Mutating a minibinder against bacterial acylphosphatase

The target is a bacterial acylphosphatase, with sequence: MKKHFKIKITGRVQGVWYRGSMQKKARQLGLSGFVRNETDGSVYAEAEGEEGKIKELVEWCRHGPELAKVEKVEVQEGAICEYMSFDILR

The starting minibinder has sequence: QSFYEYYKEDREEFIKLLEEARKKAKDPEEKIVLYFLYLKVQGDYAHAEKELIKHPEYLELVEDANDDFSEEFEEFIERVRRRLQ

Predicted structure:
């Protein structure tokens, strides 16, 4: 069953290739959605797809790429938006 | 705000963490991003330009990884694009 989750990642997560590595991981998991940098220094994402795969993505988010220092990952279920791909937004 | 300004309070710690990450990273794209980030943090845009001219396929990856909107970085990217045309 398809699910939608909103994900906010706080920490040293901008300027460390977080968005690119998240896109790569999400695509490997067959998920759609997007990821963007927020002006408060956090990274915000939405992921749609199989719930188990979203949970895998969220666990990856707690670590991120090697240079990231993740302090908090906040997750909230949301309504399906039918994203067609997983994109980096500016 | 330049990438350097973003990390200036923790510059020495950031460089140490960057070097550790470069040793541990296994993903080829992550290795490339970390290398260019290292060159940028050291201010070595001349070396970065040479590498991008040699490997133009890395340009999009380097741009997508960038959160630095400084005039210096924009001038660097413009120089690279001009040379690749």
């Amino acid at each position: 069953m398809k699910k939608h989750f909103k994900i906010k990642i706080t920490g040293r997560v901008q300027g460390v290739w977080y968005r690119g590595s998240m896109q790569k991981k999400a695509r490997q998991l067959g998920l759609s959605g997007f990821v963007r940098n927020e002006t408060d220094g956090s990274v915000y994402a939405e992921a749609e797809g199989e719930e188990g795969k979203i949970k895998e993505l969220v666990e990856w988010c707690r670590h991120g790429p090697e240079l990231a220092k993740v302090e908090k990952v906040e997750v909230q279920e949301g309504a399906i938006c039918e994203y067609m791909s997983f994109d980096i937004l500016r | 705000q330049s990438f350097y300004e973003y990390y200036k309070e923790d510059r020495e710690e950031f460089i140490k963490l960057l070097e550790e990450a470069r040793k541990k990273a296994k993903d080829p794209e992550e290795k490339i991003v970390l290398y260019f980030l290292y060159l940028k943090v050291q201010g070595d845009y001349a070396h970065a330009e040479k590498e991008l001219i040699k490997h133009p396929e890395y340009l999009e990856l380097v741009e997508d990884a960038n959160d630095d909107f400084s005039e210096e970085f924009e001038e660097f990217i413009e120089r690279v694009r001009r040379r690749l045309q």

All structures and binding effects here are computed estimates, and confirming them would take experiments.

Variant 1 changes binder Phe3 to Val, which is predicted to improve affinity over the starting design. In the binder's N-terminal loop, Phe3 rests only on target Gly15. Val3 reaches target Arg12, Gly15 and Val16, and its backbone hydrogen-bonds to that of target Gln14. Binder Gln1 also gains backbone hydrogen bonds with target Val13, Gln14 and Gly41. A small, beta-branched side chain probably lets this end of the chain lie closer to the target. This variant becomes the baseline.

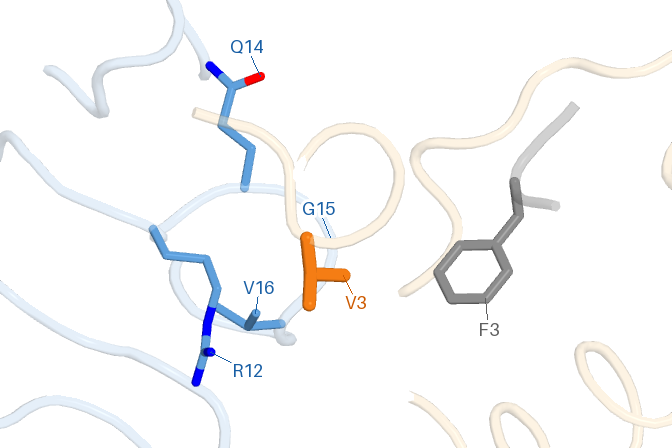
Phe3 to Val near target Arg12, Gln14, Gly15 and Val16, with the old binder laid onto the new pose, the old side chain in gray, the new one in orange and target residues in blue. The close-ups each come from a single predicted structure, whose polar contacts are dashed; a bond that most other predictions lack is treated as absent in the text.

Variant 2 changes binder Asp64 to Glu, in helix 4, and its predicted binding is on par with the baseline. Asp64 forms a salt bridge with target Arg90, whereas the longer Glu64 only brushes target Arg19, Ile88 and Arg90. Keeping a negative charge near the arginines may make up for the looser contact. The baseline keeps Asp64.

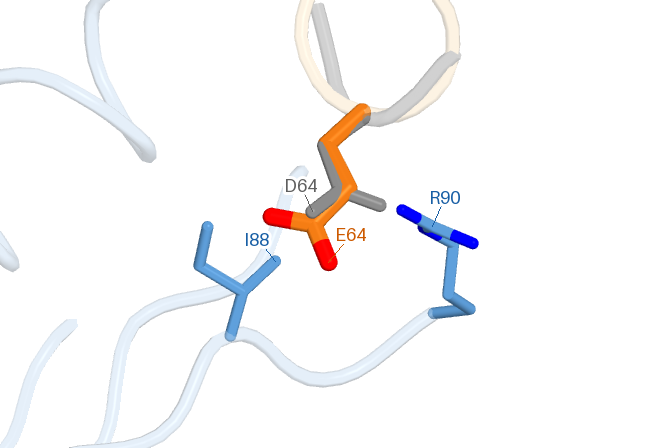
Asp64 to Glu, with target Ile88 and Arg90.

Variant 3 changes binder Glu30 to Ala, and the modelled complex shows impaired binding. From helix 2, Glu30 lies against target Trp17, Pro65 and Glu66 and hydrogen-bonds to the Glu66 backbone. Ala30 keeps only Trp17, and binder Lys24 also loses its contact with target Glu66. In this pose, a methyl group seems too short to hold that target loop. The mutation is not kept.

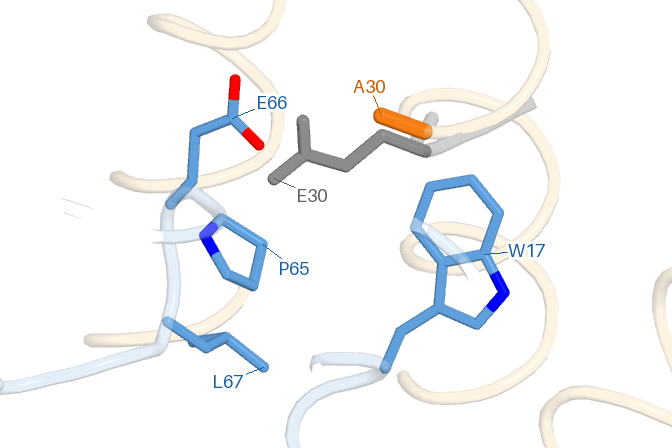
Glu30 to Ala, with target Trp17, Pro65, Glu66 and Leu67.

Variant 4 tests binder Asn66 to Gly, at the end of helix 4, and the computed call is favorable. Asn66 only grazes target Arg19 and Arg90, and Gly66 only grazes target Gly15, but the binder settles into a different pose. Binder Asp10 gains a salt bridge with target Arg12, and binder Phe14 now leans on target Arg12 and Val16, while binder Gln1 gives up backbone hydrogen bonds with target Gly11, Val13 and Gln14. Glycine permits backbone angles that other residues disfavor, which may allow the rearrangement. This becomes the baseline.

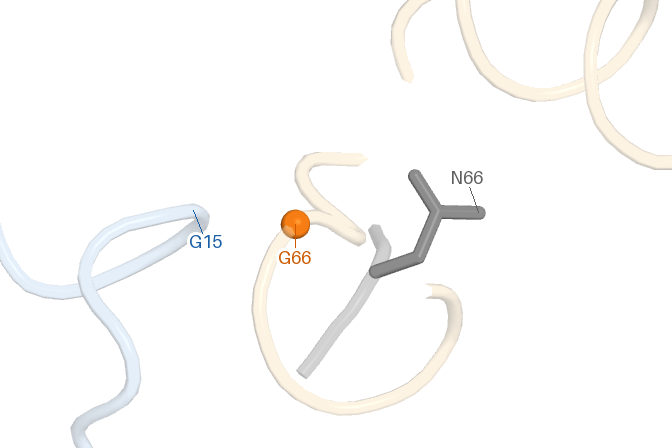
Asn66 to Gly, with target Gly15.

Variant 5 changes binder Glu29 to Phe, which is predicted to weaken affinity sharply. Glu29, in helix 2, both touches target Trp17 and forms a salt bridge with target Lys24. Phe29 keeps the tryptophan contact but has no charge to offer the lysine. The binder's N-terminus regains some contacts, but salt bridges from binder Asp10 to target Arg12 and from binder Lys24 to target Glu66 disappear, as does binder Phe14's contact with target Val16. An extra ring apparently cannot replace the ion pair, and Glu29 stays.

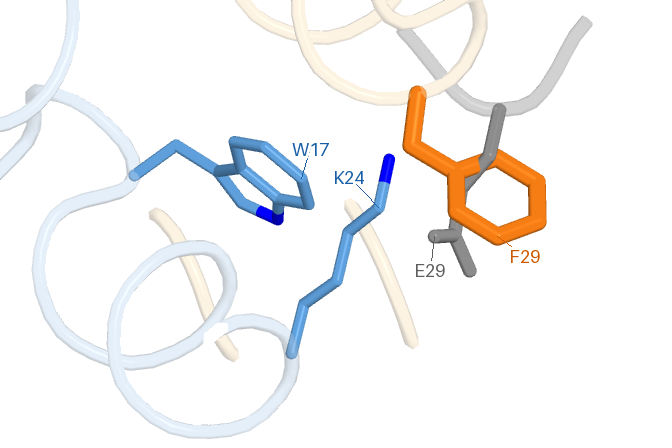
Glu29 to Phe, with target Trp17 and Lys24.

Variant 6 combines binder Ser2 to Lys, Glu30 to Ala and Leu34 to Phe, and in the prediction it is superior to the baseline. In helix 2, Leu34 touches only target Leu67, while the larger Phe34 spans target Trp17, Glu66 and Leu67. Lys2 makes glancing contact with target Thr39, where Ser2 has no stable partner. Binder Lys24 loses its salt bridge with target Glu66.

Ala30 may cost less here than in variant 3, because in the current baseline Glu30 touches only target Trp17, a contact alanine preserves. Broader packing by Phe34 is a plausible source of the gain, but no variant isolates it. All three mutations enter the baseline.

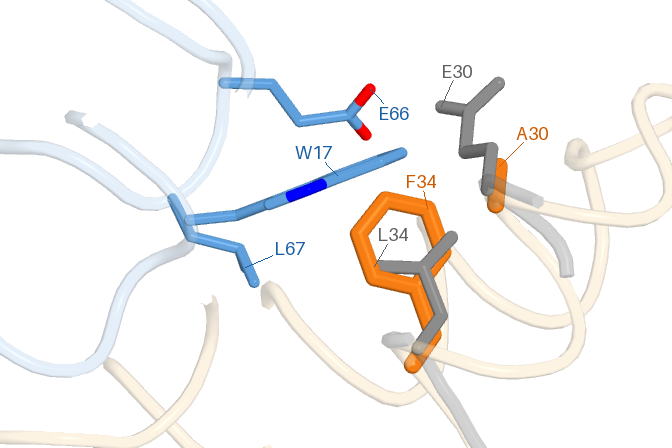
Leu34 to Phe and Glu30 to Ala, with target Trp17, Glu66 and Leu67.

Variant 7 changes binder Glu63 to Val, and the modelled complex shows severely impaired binding. Glu63, in helix 4, lies along target Arg90 and forms a salt bridge with it. Val63 keeps only the packing. Backbone hydrogen bonds also vanish, from binder Ala65 to target Val16 and Trp17 and from binder Asp67 to target Gly15. The ion pair may help hold this stretch in place, and valine's low helix propensity could add to the cost. The baseline is unchanged.

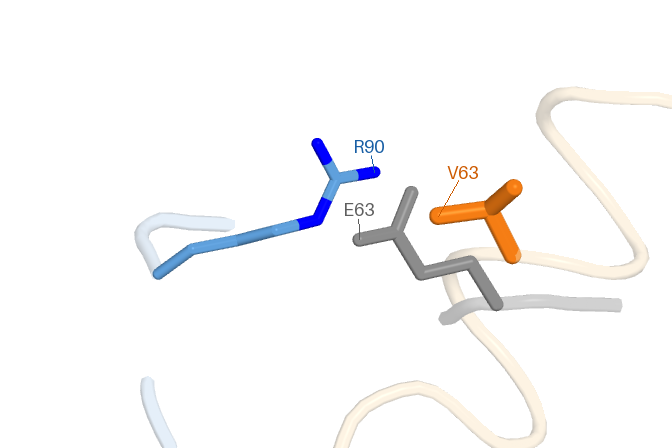
Glu63 to Val, with target Arg90.

Variant 8 tests binder Leu37 to Tyr, in helix 2, and the computed call is strongly unfavorable. Leu37 sits at the fringe of target Gly15, Val16 and Leu67. Tyr37 presses on target Val16, Trp17 and Leu67 and hydrogen-bonds to the Trp17 backbone, but the pose moves. Binder Ala21, Ala25 and Asp68 gain contacts, while binder Glu13 and Phe14 lose target Arg12 and binder Phe34 loses target Trp17. The bulky ring seems to make its own contacts by displacing more useful ones. Leu37 stays.

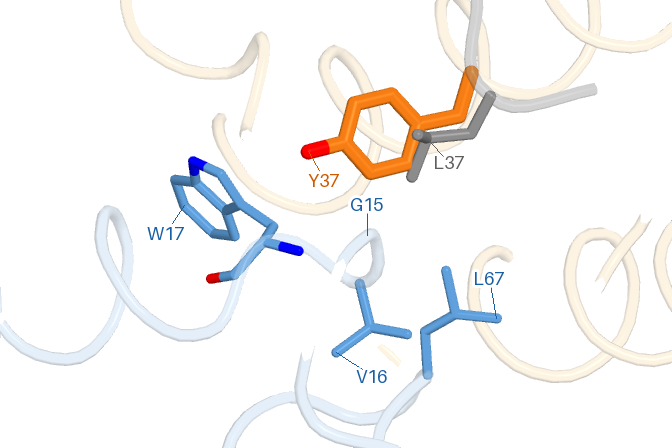
Leu37 to Tyr, with target Gly15, Val16, Trp17 and Leu67.

Variant 9 combines binder Glu13 to Arg, Phe34 to Lys and Ala65 to Arg, which together are predicted to weaken affinity greatly. No reliable bound arrangement emerges, so only the old contacts can be read. Glu13, in helix 1, pairs with target Arg12 and Lys69, Phe34 covers the patch around target Trp17 and Leu67, and Ala65 fits against Trp17 while hydrogen-bonding to the target backbone. Charge repulsion, lost hydrophobic packing and crowding are all plausible, and cannot be separated. None of the mutations is kept.

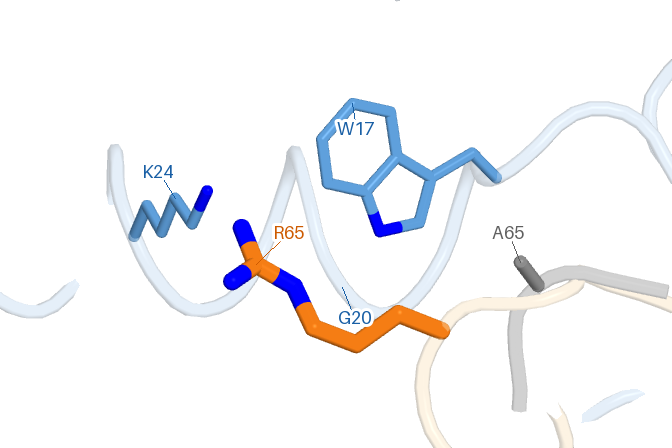
Ala65 to Arg, with the variant laid onto the earlier design's pose and target Trp17, Gly20 and Lys24 drawn.

Variant 10 changes binder Glu60 to Leu, in helix 4, and its predicted binding is far inferior to the baseline. Either residue only skims target Arg90, so the direct contacts do not explain the drop. Elsewhere, binder Asp68 gains a salt bridge with target Arg19, but binder Glu13 loses target Arg12 and binder Ala65 loses its backbone bonds to target Val16 and Trp17. Longer-range attraction between Glu60 and the target's arginines may matter. Glu60 stays.

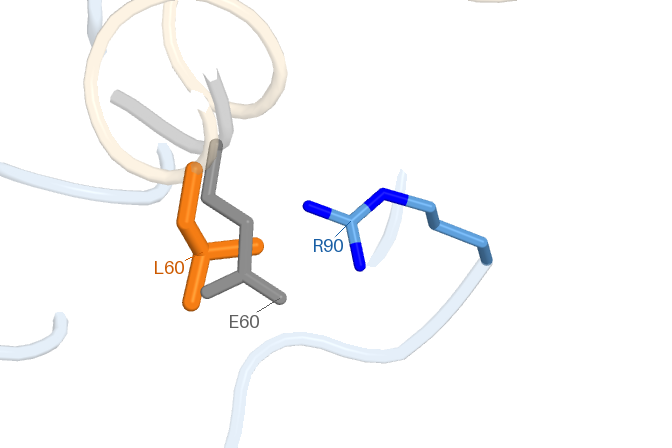
Glu60 to Leu, with target Arg90.

Variant 11 changes binder Glu13 to Ala, and the modelled complex shows much poorer binding. The Glu13 carboxylate forms salt bridges with target Arg12 and Lys69, whereas Ala13 makes no lasting contact. These ion pairs appear to be an important anchor for helix 1. The baseline holds.

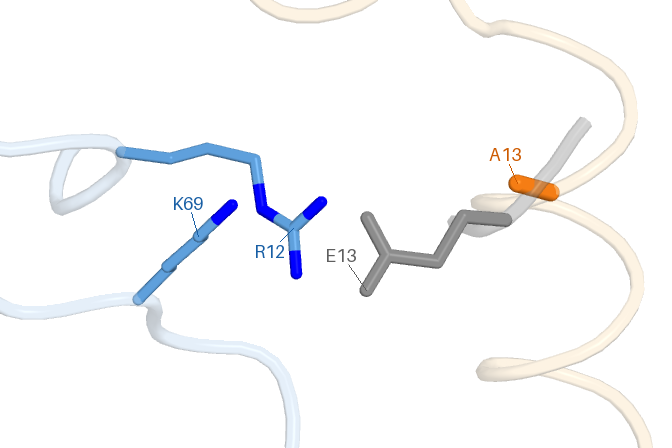
Glu13 to Ala, with target Arg12 and Lys69.

Variant 12 tests binder Asp68 to Gln, in the loop after helix 4, and the computed call is strongly unfavorable. Asp68 rests against target Gln14, while Gln68 instead hydrogen-bonds to target Asn37. Its neighbors suffer: binder Asp67 loses its salt bridge with target Arg19 and its backbone bond to target Gly15, and binder Ala65 loses its backbone bond to target Val16. The longer, neutral side chain probably pulls the loop out of position. Asp68 stays.

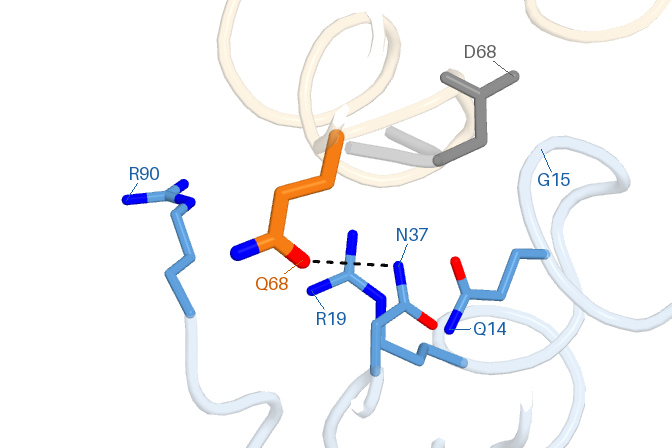
Asp68 to Gln, with target Gln14, Gly15, Arg19, Asn37 and Arg90.

Variant 13 combines binder Glu13 to Asp, Leu61 to Gln and Asp67 to Arg, and predicted affinity falls steeply, with no dependable placement on the target. Asp13 keeps the charge but has less reach toward target Arg12 and Lys69. Gln61 puts a polar group where helix 4 meets target Trp17. Arg67 reverses the charge of a residue that pairs with target Arg19 and whose backbone bonds to target Gly15 and Asn37. Any of these could contribute, and none is carried forward.

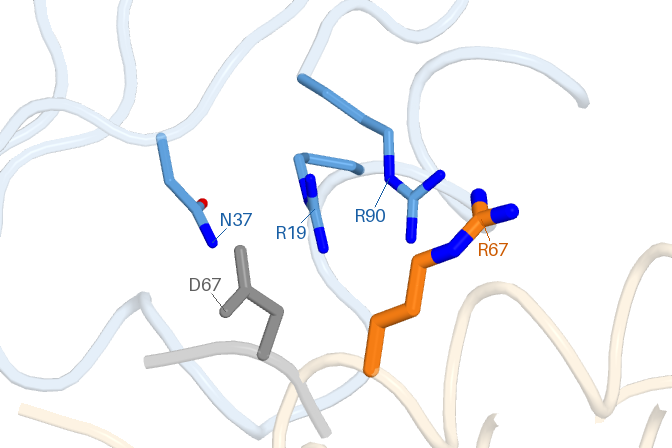
Asp67 to Arg, with target Arg19, Asn37 and Arg90.

Variant 14 changes binder Asp64 to Gln, and by prediction it falls far below the baseline. Gln64 retains a backbone hydrogen bond to target Arg19 and leans on target Ile88, but the salt bridge with target Arg90 is gone. The changes elsewhere match variant 10: binder Asp68 gains target Arg19, while binder Glu13 loses target Arg12 and binder Ala65 loses its backbone bonds. The similarly sized Glu is tolerated in variant 2, though on an earlier baseline, so charge seems to matter more than length here. Asp64 stays.

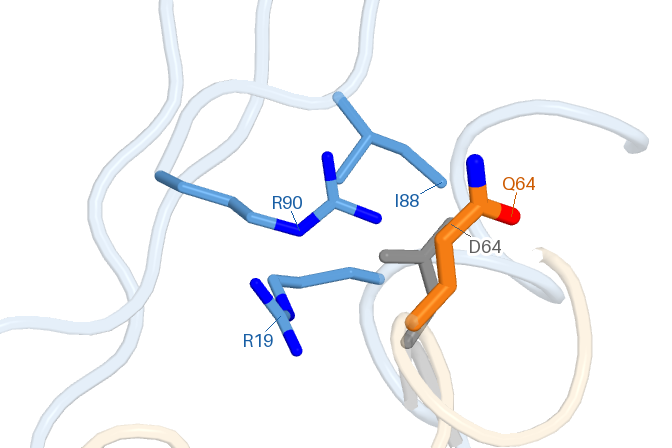
Asp64 to Gln, with target Arg19, Ile88 and Arg90.

Variant 15 changes binder Glu13 to Gln, and the modelled complex shows heavily impaired binding. Gln13 has nearly the shape of glutamate, yet it holds neither target Arg12 nor Lys69 and finds no other steady partner. Together with Ala13, this suggests that the position depends on negative charge. The baseline keeps Glu13.

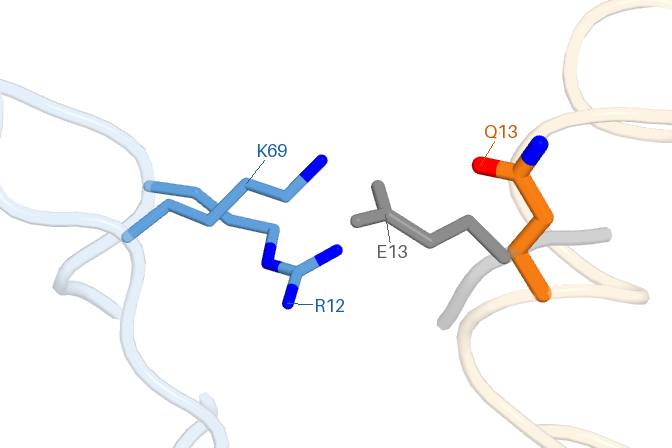
Glu13 to Gln, with target Arg12 and Lys69.

Variant 16 tests binder Phe14 to Gln, Phe34 to Pro and Asp68 to Gln together, and the computed call is strongly unfavorable. In helix 1, Gln14 keeps target Arg12 and Leu67 but loses Val16. Pro34 abandons the contacts of Phe34 and may distort helix 2. Gln68 trades target Gln14 for hydrogen bonds to target Arg19 and Asn37. Binder Leu17 and Leu37 now lean on target Leu67, but binder Glu13, Ala30 and Asp67 lose their links to target Arg12, Trp17 and Gly15, respectively. Gln68 alone is already costly, so the share of the other two mutations is unknown. None is kept.

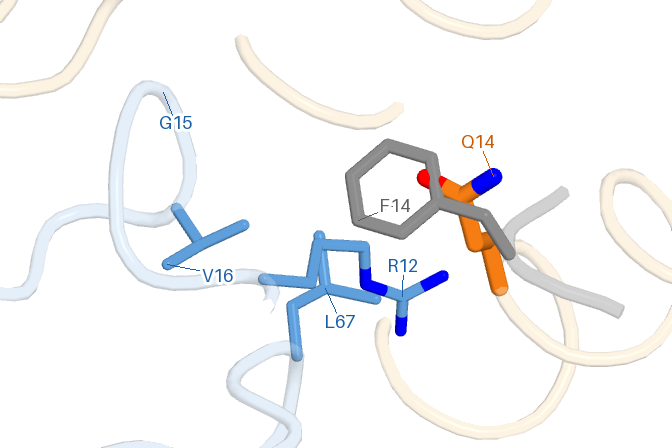
Phe14 to Gln, with target Arg12, Gly15, Val16 and Leu67.

The best design is variant 6, carrying Ser2 to Lys, Phe3 to Val, Glu30 to Ala, Leu34 to Phe and Asn66 to Gly. It is predicted to bind far better than the starting design, and its interface is modelled with confidence.

Its sequence is: QKVYEYYKEDREEFIKLLEEARKKAKDPEAKIVFYFLYLKVQGDYAHAEKELIKHPEYLELVEDAGDDFSEEFEEFIERVRRRLQ

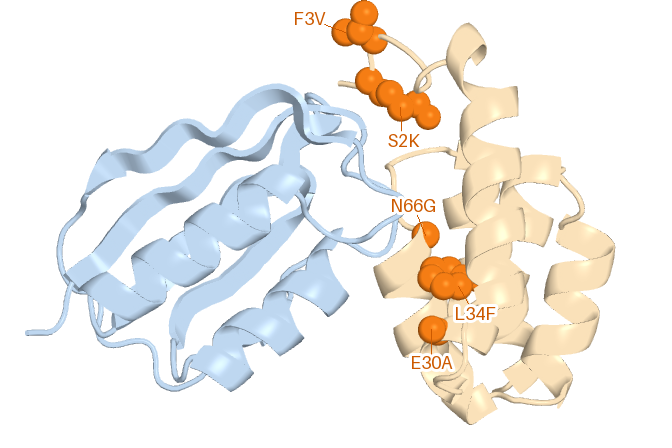
The whole final complex, with the target in pale blue, the binder in pale orange and side chains that differ from the start as orange spheres.

The predictions favor a binder with a hydrophobic center and an acidic rim. At the center, binder Ala30, Val33, Phe34, Leu61 and Ala65 surround target Trp17, while binder Phe14, Leu18 and Phe34 cover target Leu67. Around them, carboxylates meet the target's basic residues: binder Glu13 pairs with Arg12 and Lys69, Asp10 with Lys69, Glu29 with Lys24, Glu63 and Asp64 with Arg90, and Asp67 with Arg19.

The models also favor close backbone pairing of binder Ala65 and Asp67 with target Gly15 to Trp17, with a flexible Gly at binder position 66 and a short Asp at 68. Val is preferred to Phe at binder position 3, although its early contacts do not persist in the final model. The changes to avoid, by these predictions, are removing the negative charge at binder positions 13, 29, 60, 63, 64 or 68, and adding a bulky ring at 37 that gains local contacts while moving the whole binder.